The binder, a nanobody, covers a surface of a DUF2185 domain-containing protein from Comamonadaceae where strands bearing small and branched hydrophobic side chains meet acidic loops and a short helix. All structures and effects on binding here are computed predictions, not measurements.

Target sequence: MTWNFLQPRNLAVITTNRVVAGENEVLHVSHDEDDGGWQFLDGAAFAEADALVVGLGRMIDSDPTLAELADLPEGFVAKRRSKSDAWVRERRV

Starting nanobody: QVQLVESGGGLVQVGGSLRLSCVVSGSSLSRGTLGWYRQAPGKRREMVADIFSDGDPNYAGSVKGRFTISRDNAKKTSYLQMNNVKPEDTGVYYCRLLFYGKYWGQGTQVTVSS

Co-folded model of the target and the binder:
């Protein structure tokens, strides 16, 4: 609905094939300080074969609960135990 | 080992043109997104352009209509054609590959003189 991210919908972001397939939920999100980019991971083991790159807007459209993280600062990660649990934010050291 | 090497930077007059190249080694480009970022003195590194593996490009608003990103997967190369350059385009330009992680080149200086 309202787009609150500073980055455009077509920003390339890293996710997993399991998340895109709807098999796993996004449980770990990072907003990276080196390029202002984003990663949306399922919290499971992450190998090269799991990796996909999609547009930021696709992630938000598939899971609107991610929109809450639009104000996550660069250098921070957000983690949750499930889609129904609150995000816990922490600075990446 | 993935390595990215930029070239083509230098001095260019306002309104002029410059073409940057980035050669990627140690990775297939069939699944990766290639991009160009820049960093001016005292500023954060910012996205200039990305191009998805299918050739779909994306541009920062400040360069749209002036810069063109392209890729040649057979040559493992990304190009940034910079036209009608402005003083604010001055900075170090970095090539980036986004796939399983983020891979960066060493950067190439672009200086726009008035």
């Amino acid at each position: 609905m309202t787009w609150n991210f500073l980055q455009p919908r077509n920003l390339a972001v890293i996710t997993t094939n399991r998340v895109v397939a709807g098999e796993n939920e996004v449980l770990h999100v990072s907003h990276d300080e080196d390029d202002g980019g984003w990663q949306f991971l399922d919290g499971a083991a992450f190998a090269e074969a799991d990796a996909l790159v999609v547009g930021l807007g696709r992630m938000i459209d598939s899971d609107p609960t991610l929109a809450e993280l639009a104000d996550l600062p660069e250098g921070f990660v957000a983690k949750r135990r499930s889609k129904s649990d609150a995000w816990v934010r922490e600075r990446r050291v | 080992q993935v390595q990215l090497v930029e070239s083509g930077g230098g001095l260019v007059q306002v309104g002029g043109s410059l073409r940057l190249s980035c050669v990627v080694s140690g990775s297939s480009l069939s699944r990766g997104t290639l991009g160009w970022y820049r960093q001016a003195p005292g500023k954060r590194r910012e996205m200039v352009a990305d191009i998805f593996s299918d050739g779909d490009p994306n541009y920062a608003g400040s360069v749209k209509g002036r810069f063109t990103i392209s890729r040649d997967n057979a040559k493992k190369t990304s190009y940034l054609q910079m036209n009608n350059v402005k003083p604010e385009d001055t900075g170090v330009y970095y090539c980036r590959l986004l796939f399983y992680g983020k891979y960066w080149g060493q950067g190439t200086q672009v200086t726009v003189s008035s």

Numbering is sequential along each chain, not by an antibody scheme. The target surface comprises the strand residues A12–I14 and A51–V54, the F46–E48 stretch, and the acidic D32, D34 and D35, along with N10 and E74. Mutations are always in the binder, and each mutant is compared with the baseline, the best design so far.

## Mutant 1: L98N

L98 in CDR3 packs against the target's A12, V13, I14 and V53. With L98N, computed binding drops sharply. No reliable pose emerges, probably because a polar amide is a poor substitute for leucine on this hydrophobic patch.

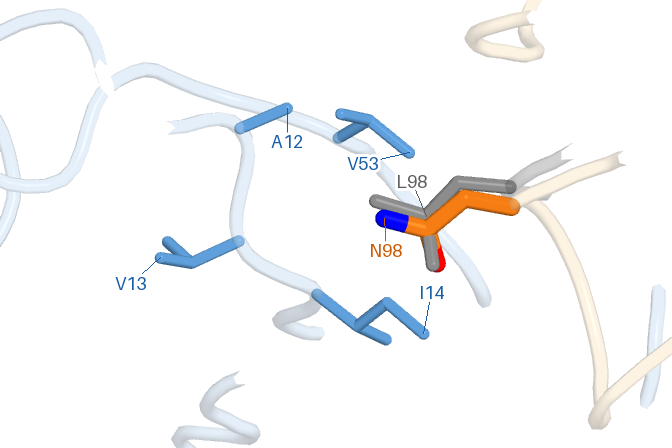
L98N beside the target's A12, V13, I14 and V53, with the old side chain gray, the new one orange and target residues blue. These views use one predicted model apiece and draw its polar contacts as dashes; the description keeps to bonds found in a majority of the models.

## Mutant 2: L98E and Y100L

L98E changes the same leucine, while Y100L replaces a CDR3 tyrosine that lies against the target's F46, A47, E48 and A51 and hydrogen-bonds to the F46 backbone. This mutant is expected to be a much weaker binder, and its placement is uncertain. A charge on the hydrophobic patch and the loss of the ring could each be responsible.

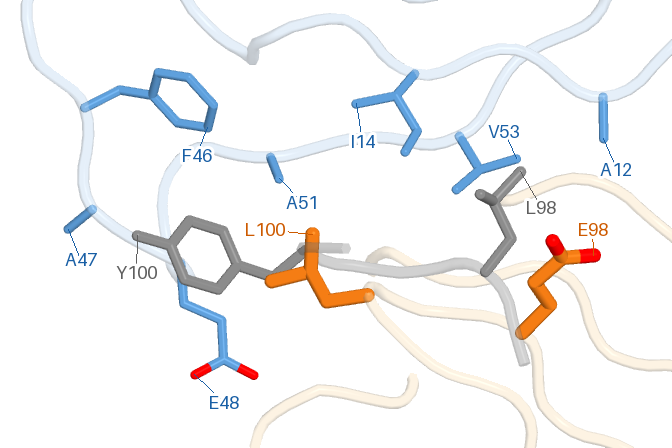
L98E and Y100L, with target residues including A12, I14, F46 and E48.

## Mutant 3: F99L and Y100G

F99L alters the CDR3 residue resting on the target's E48, and Y100G removes the side chain lying along F46–E48. Computed binding falls steeply. The model cannot dock the mutant with confidence; losing two rings, with added flexibility from glycine, plausibly undermines the loop.

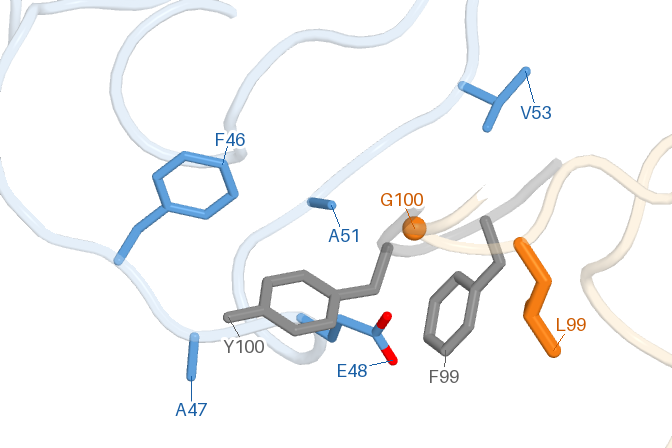
F99L and Y100G near the target's F46, A47 and E48.

## Mutant 4: D50L

D50 in CDR2 only grazes the target's A12. D50L is expected to give a far weaker binder. There is no dependable pose, and so slight a contact does not explain the result. The aspartate may support the binder's own structure.

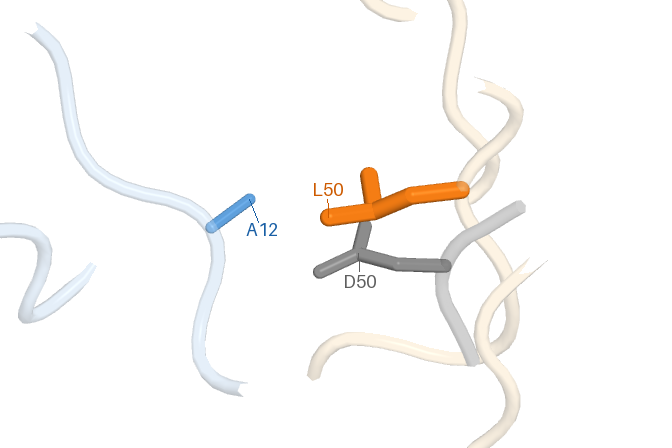
D50L beside the target's A12.

## Mutant 5: N58L

N58L replaces a CDR2 asparagine that packs against and hydrogen-bonds to the target's N10. Computed binding goes down. Leucine touches P8 and N10 but cannot make the hydrogen bond, and the binder's L98 loses contact with V13. This edge of the site seems to prefer a polar partner.

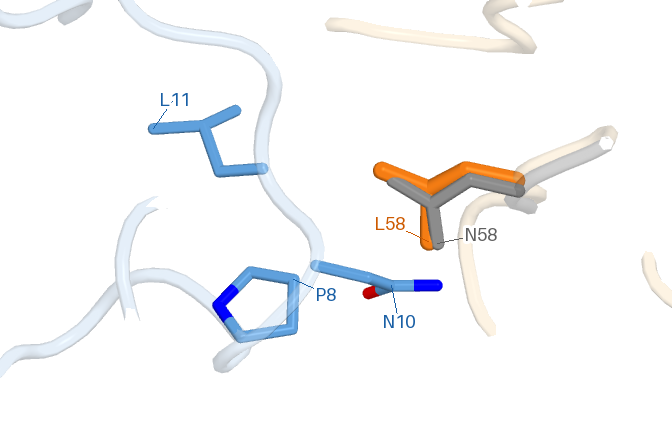
N58L with the target's P8, N10 and L11.

## Mutant 6: Y100W and G101R

Y100W enlarges the ring on the target's F46–E48 stretch and A51, and G101R replaces a CDR3 glycine that just brushes I14. The mutant is expected to be a stronger binder and becomes the baseline. W100 covers F46, A47 and E48, without the backbone hydrogen bond or the A51 contact, and L98 slips off V13. R101 makes no lasting contact. A broader ring or added positive charge near an acidic target could help, but the two are not separated.

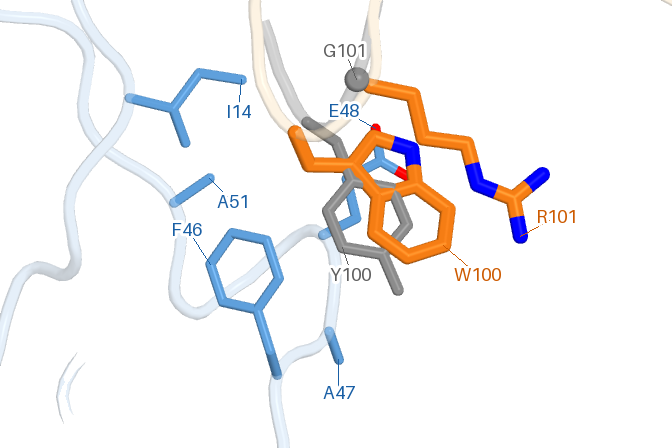
Y100W and G101R, with target residues including I14, F46, A47 and E48.

## Mutant 7: F52W

F52 in CDR2 sits on the target's A12, V53 and V54. F52W raises computed binding and is carried forward. Tryptophan keeps these contacts and reaches G55, so wider coverage of the strand is the likely benefit. The gain comes despite the binder's R31 losing a hydrogen bond to the E48 backbone and N58 losing some contact with N10.

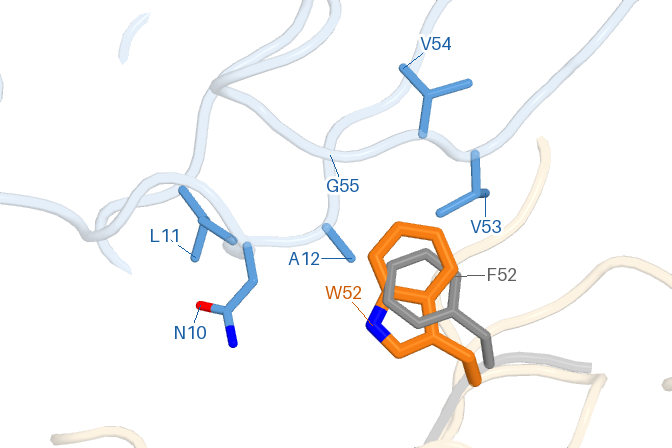
F52W with target residues including A12, V53, V54 and G55.

## Mutant 8: T33V and P57T

T33V changes a CDR1 residue that touches the target's A12, and P57T a CDR2 residue with no steady target contact. Computed binding goes up, and both mutations join the baseline. V33 touches V53 as well as A12, and L98 gains contact with V53, although W52 leaves G55. Exchanging a hydroxyl for a methyl plausibly suits the hydrophobic patch. T57 stays clear of the target, but an indirect contribution remains possible.

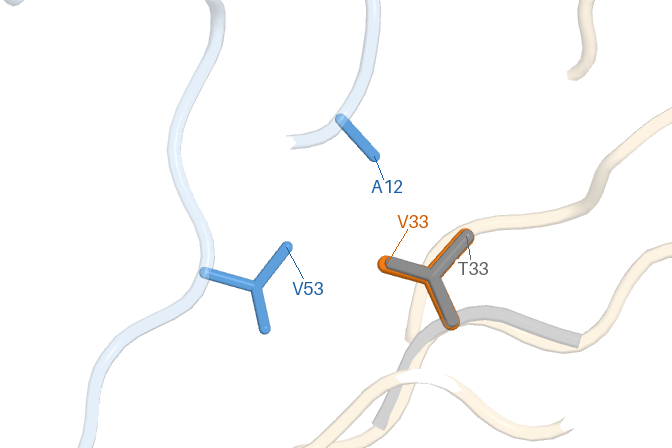
T33V beside the target's A12 and V53.

## Mutant 9: W52S and W100Y

W52S removes the ring from the target's A12, V53 and V54, while W100Y restores tyrosine against F46–E48. The result is expected to be a weaker binder. Y100 recovers its backbone hydrogen bond and A51 contact, but S52 makes no stable contact and L98 loses V53. Uncovering the strand is a likely cost, though the reversion may add to it.

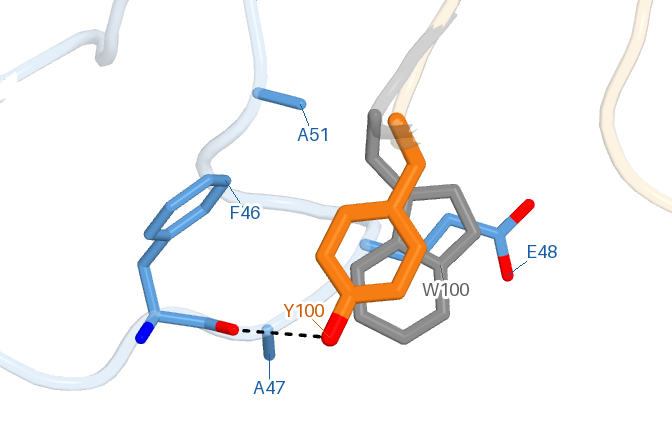
W100Y with the target's F46, A47, E48 and A51.

## Mutant 10: L98W and F99R

L98W enlarges the residue on the target's A12–I14 and V53, and F99R replaces the ring on E48. Computed binding goes down by a large margin. R99 forms a salt bridge with E48, but W98 misses V53 and W100 loses F46. Tryptophan may be too bulky here, and an exposed salt bridge may be worth less than the ring it replaces.

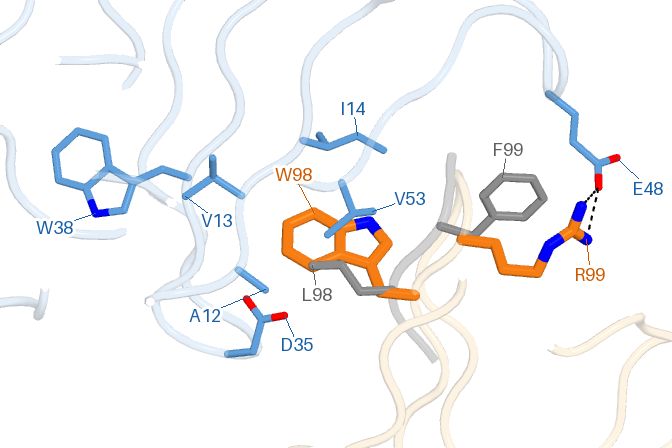
L98W and F99R, with target residues including A12, I14, E48 and V53.

## Mutant 11: W100N

W100N puts a small amide in place of the ring spanning the target's F46, A47 and E48. A weaker binder is expected. N100 touches only E48, while the binder's R31, V33 and F99 lose contacts with A51, V53 and E48, respectively. W52 gains contacts with N10 and G55, which suggests that the binder shifts without the large ring to hold it.

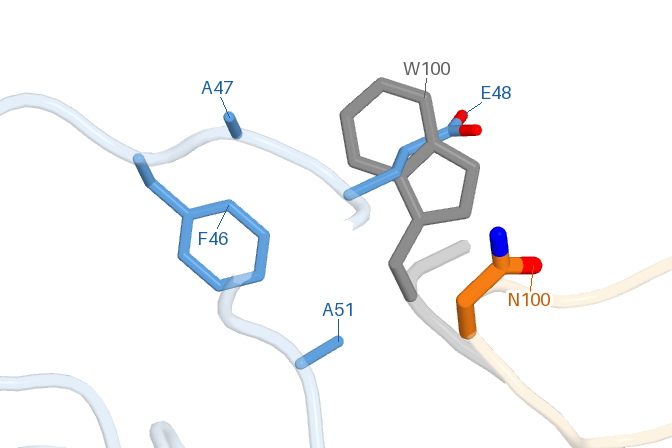
W100N with the target's F46, A47, E48 and A51.

## Mutant 12: L98Q

L98Q substitutes glutamine for the leucine on the target's A12, V13, I14 and V53. Computed binding declines steeply. Q98 touches A12 and I14 and hydrogen-bonds to the A12 backbone, but loses V13 and V53, and the binder's K102 no longer packs against D34. As with asparagine, a polar group appears unable to replace hydrophobic packing.

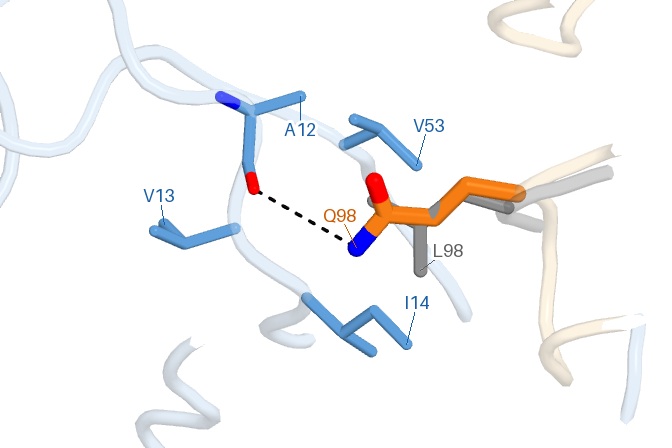
L98Q with the target's A12, V13, I14 and V53.

## Mutant 13: N58D and F99K

N58D alters the hydrogen-bond partner of the target's N10, and F99K the ring on E48. This mutant is expected to be a weaker binder. D58 keeps the hydrogen bond and packs against N10, and K99 forms a salt bridge with E48, so the contacts alone do not explain the decline. The lost ring or a new negative charge near an acidic target may be the cause.

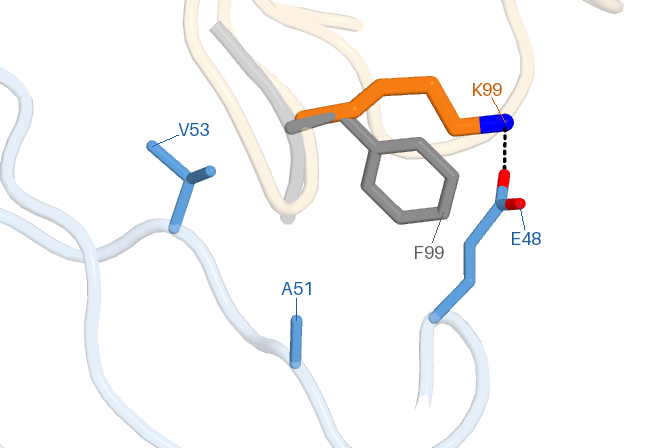
F99K with the target's E48, A51 and V53.

## Mutant 14: F99L and W100L

F99L and W100L replace the rings resting on the target's E48 and F46–E48, respectively. Computed binding goes far down. L99 only skims A51 and V53, L100 retains just E48, and the binder's V33 loses V53. Two leucines apparently cannot cover the surface that the aromatic pair does.

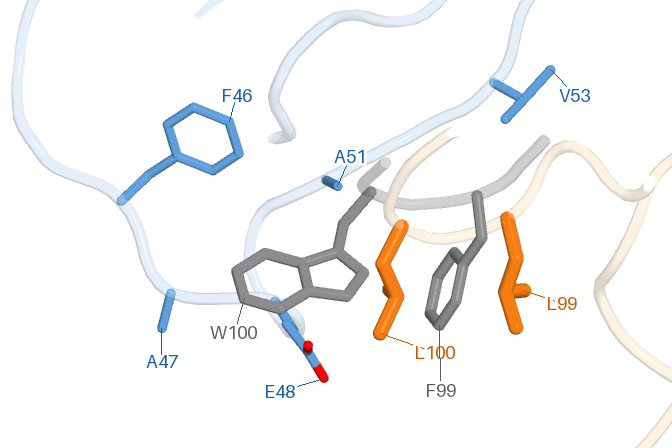
F99L and W100L, with target residues including F46, A47, E48 and V53.

## Mutant 15: R101K and K102Y

R101K changes a residue in marginal contact with the target's I14. K102Y replaces the CDR3 lysine that forms salt bridges with D32, D34 and D35. A much weaker binder is expected. K101 remains marginal, and Y102 merely packs against D35. The framework's Y37 also loses D35, and W104 loses D34. Removing the positive charge from the aspartate cluster is the likelier cause, though it is not tested alone.

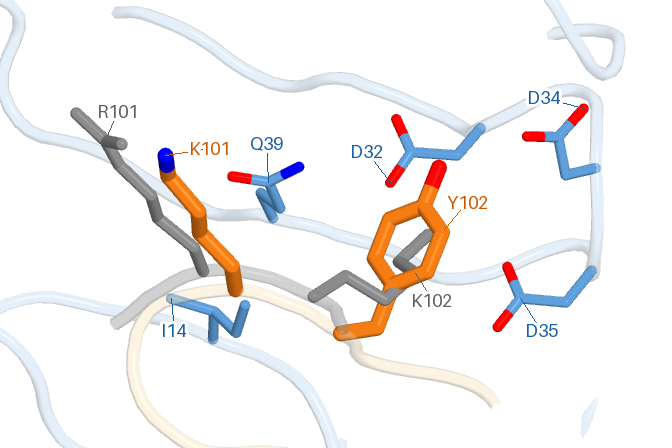
R101K and K102Y, with target residues including I14, D32, D34 and D35.

## Mutant 16: W100I

W100I places a branched aliphatic side chain where the ring meets the target's F46, A47 and E48. Computed binding goes down. I100 touches E48 and A51 but not F46 or A47, suggesting that this position needs reach as well as hydrophobicity.

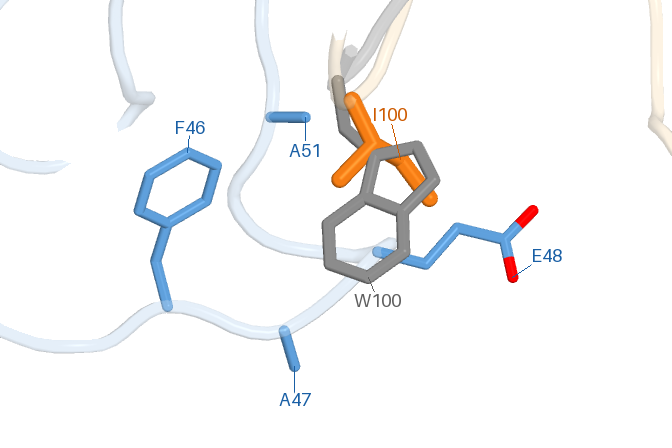
W100I with the target's F46, A47, E48 and A51.

## The best design

Mutant 8, carrying T33V, F52W, P57T, Y100W and G101R, is the best overall. It is expected to be a much stronger binder than the starting nanobody, and its interface is predicted with confidence.

Final sequence: QVQLVESGGGLVQVGGSLRLSCVVSGSSLSRGVLGWYRQAPGKRREMVADIWSDGDTNYAGSVKGRFTISRDNAKKTSYLQMNNVKPEDTGVYYCRLLFWRKYWGQGTQVTVSS

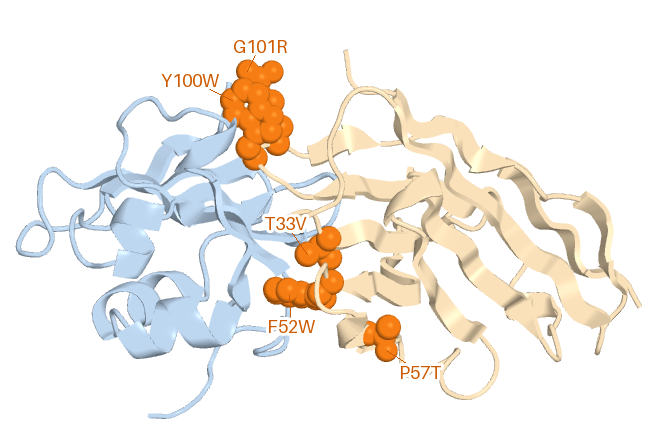
The final complex, with the target pale blue, the binder pale orange and the side chains that differ from the start as orange spheres.

## What the target wants

The predictions favor hydrophobic coverage of the target's A12–I14, V53 and V54, with leucine at binder position 98, tryptophan at 52 and probably valine at 33. Along the target's F46–E48, they favor a large aromatic at 100 and, less certainly, phenylalanine at 99.

The target's aspartate cluster appears to want positive charge from the binder's K102 and R96, supported by Y37 and W104. At the edges, the best design keeps a salt bridge from its R44 to the target's E74, and hydrogen bonds from R31 to the E48 and A51 backbone and from N58 to N10.

The predictions argue against polar residues at 98, smaller nonaromatic residues at 100, and leucine at 50 or 58. Mutants that put tryptophan at 98, shrink 52, trade F99 for a salt bridge or remove the charge at 102 also fare worse, although each carries a second mutation.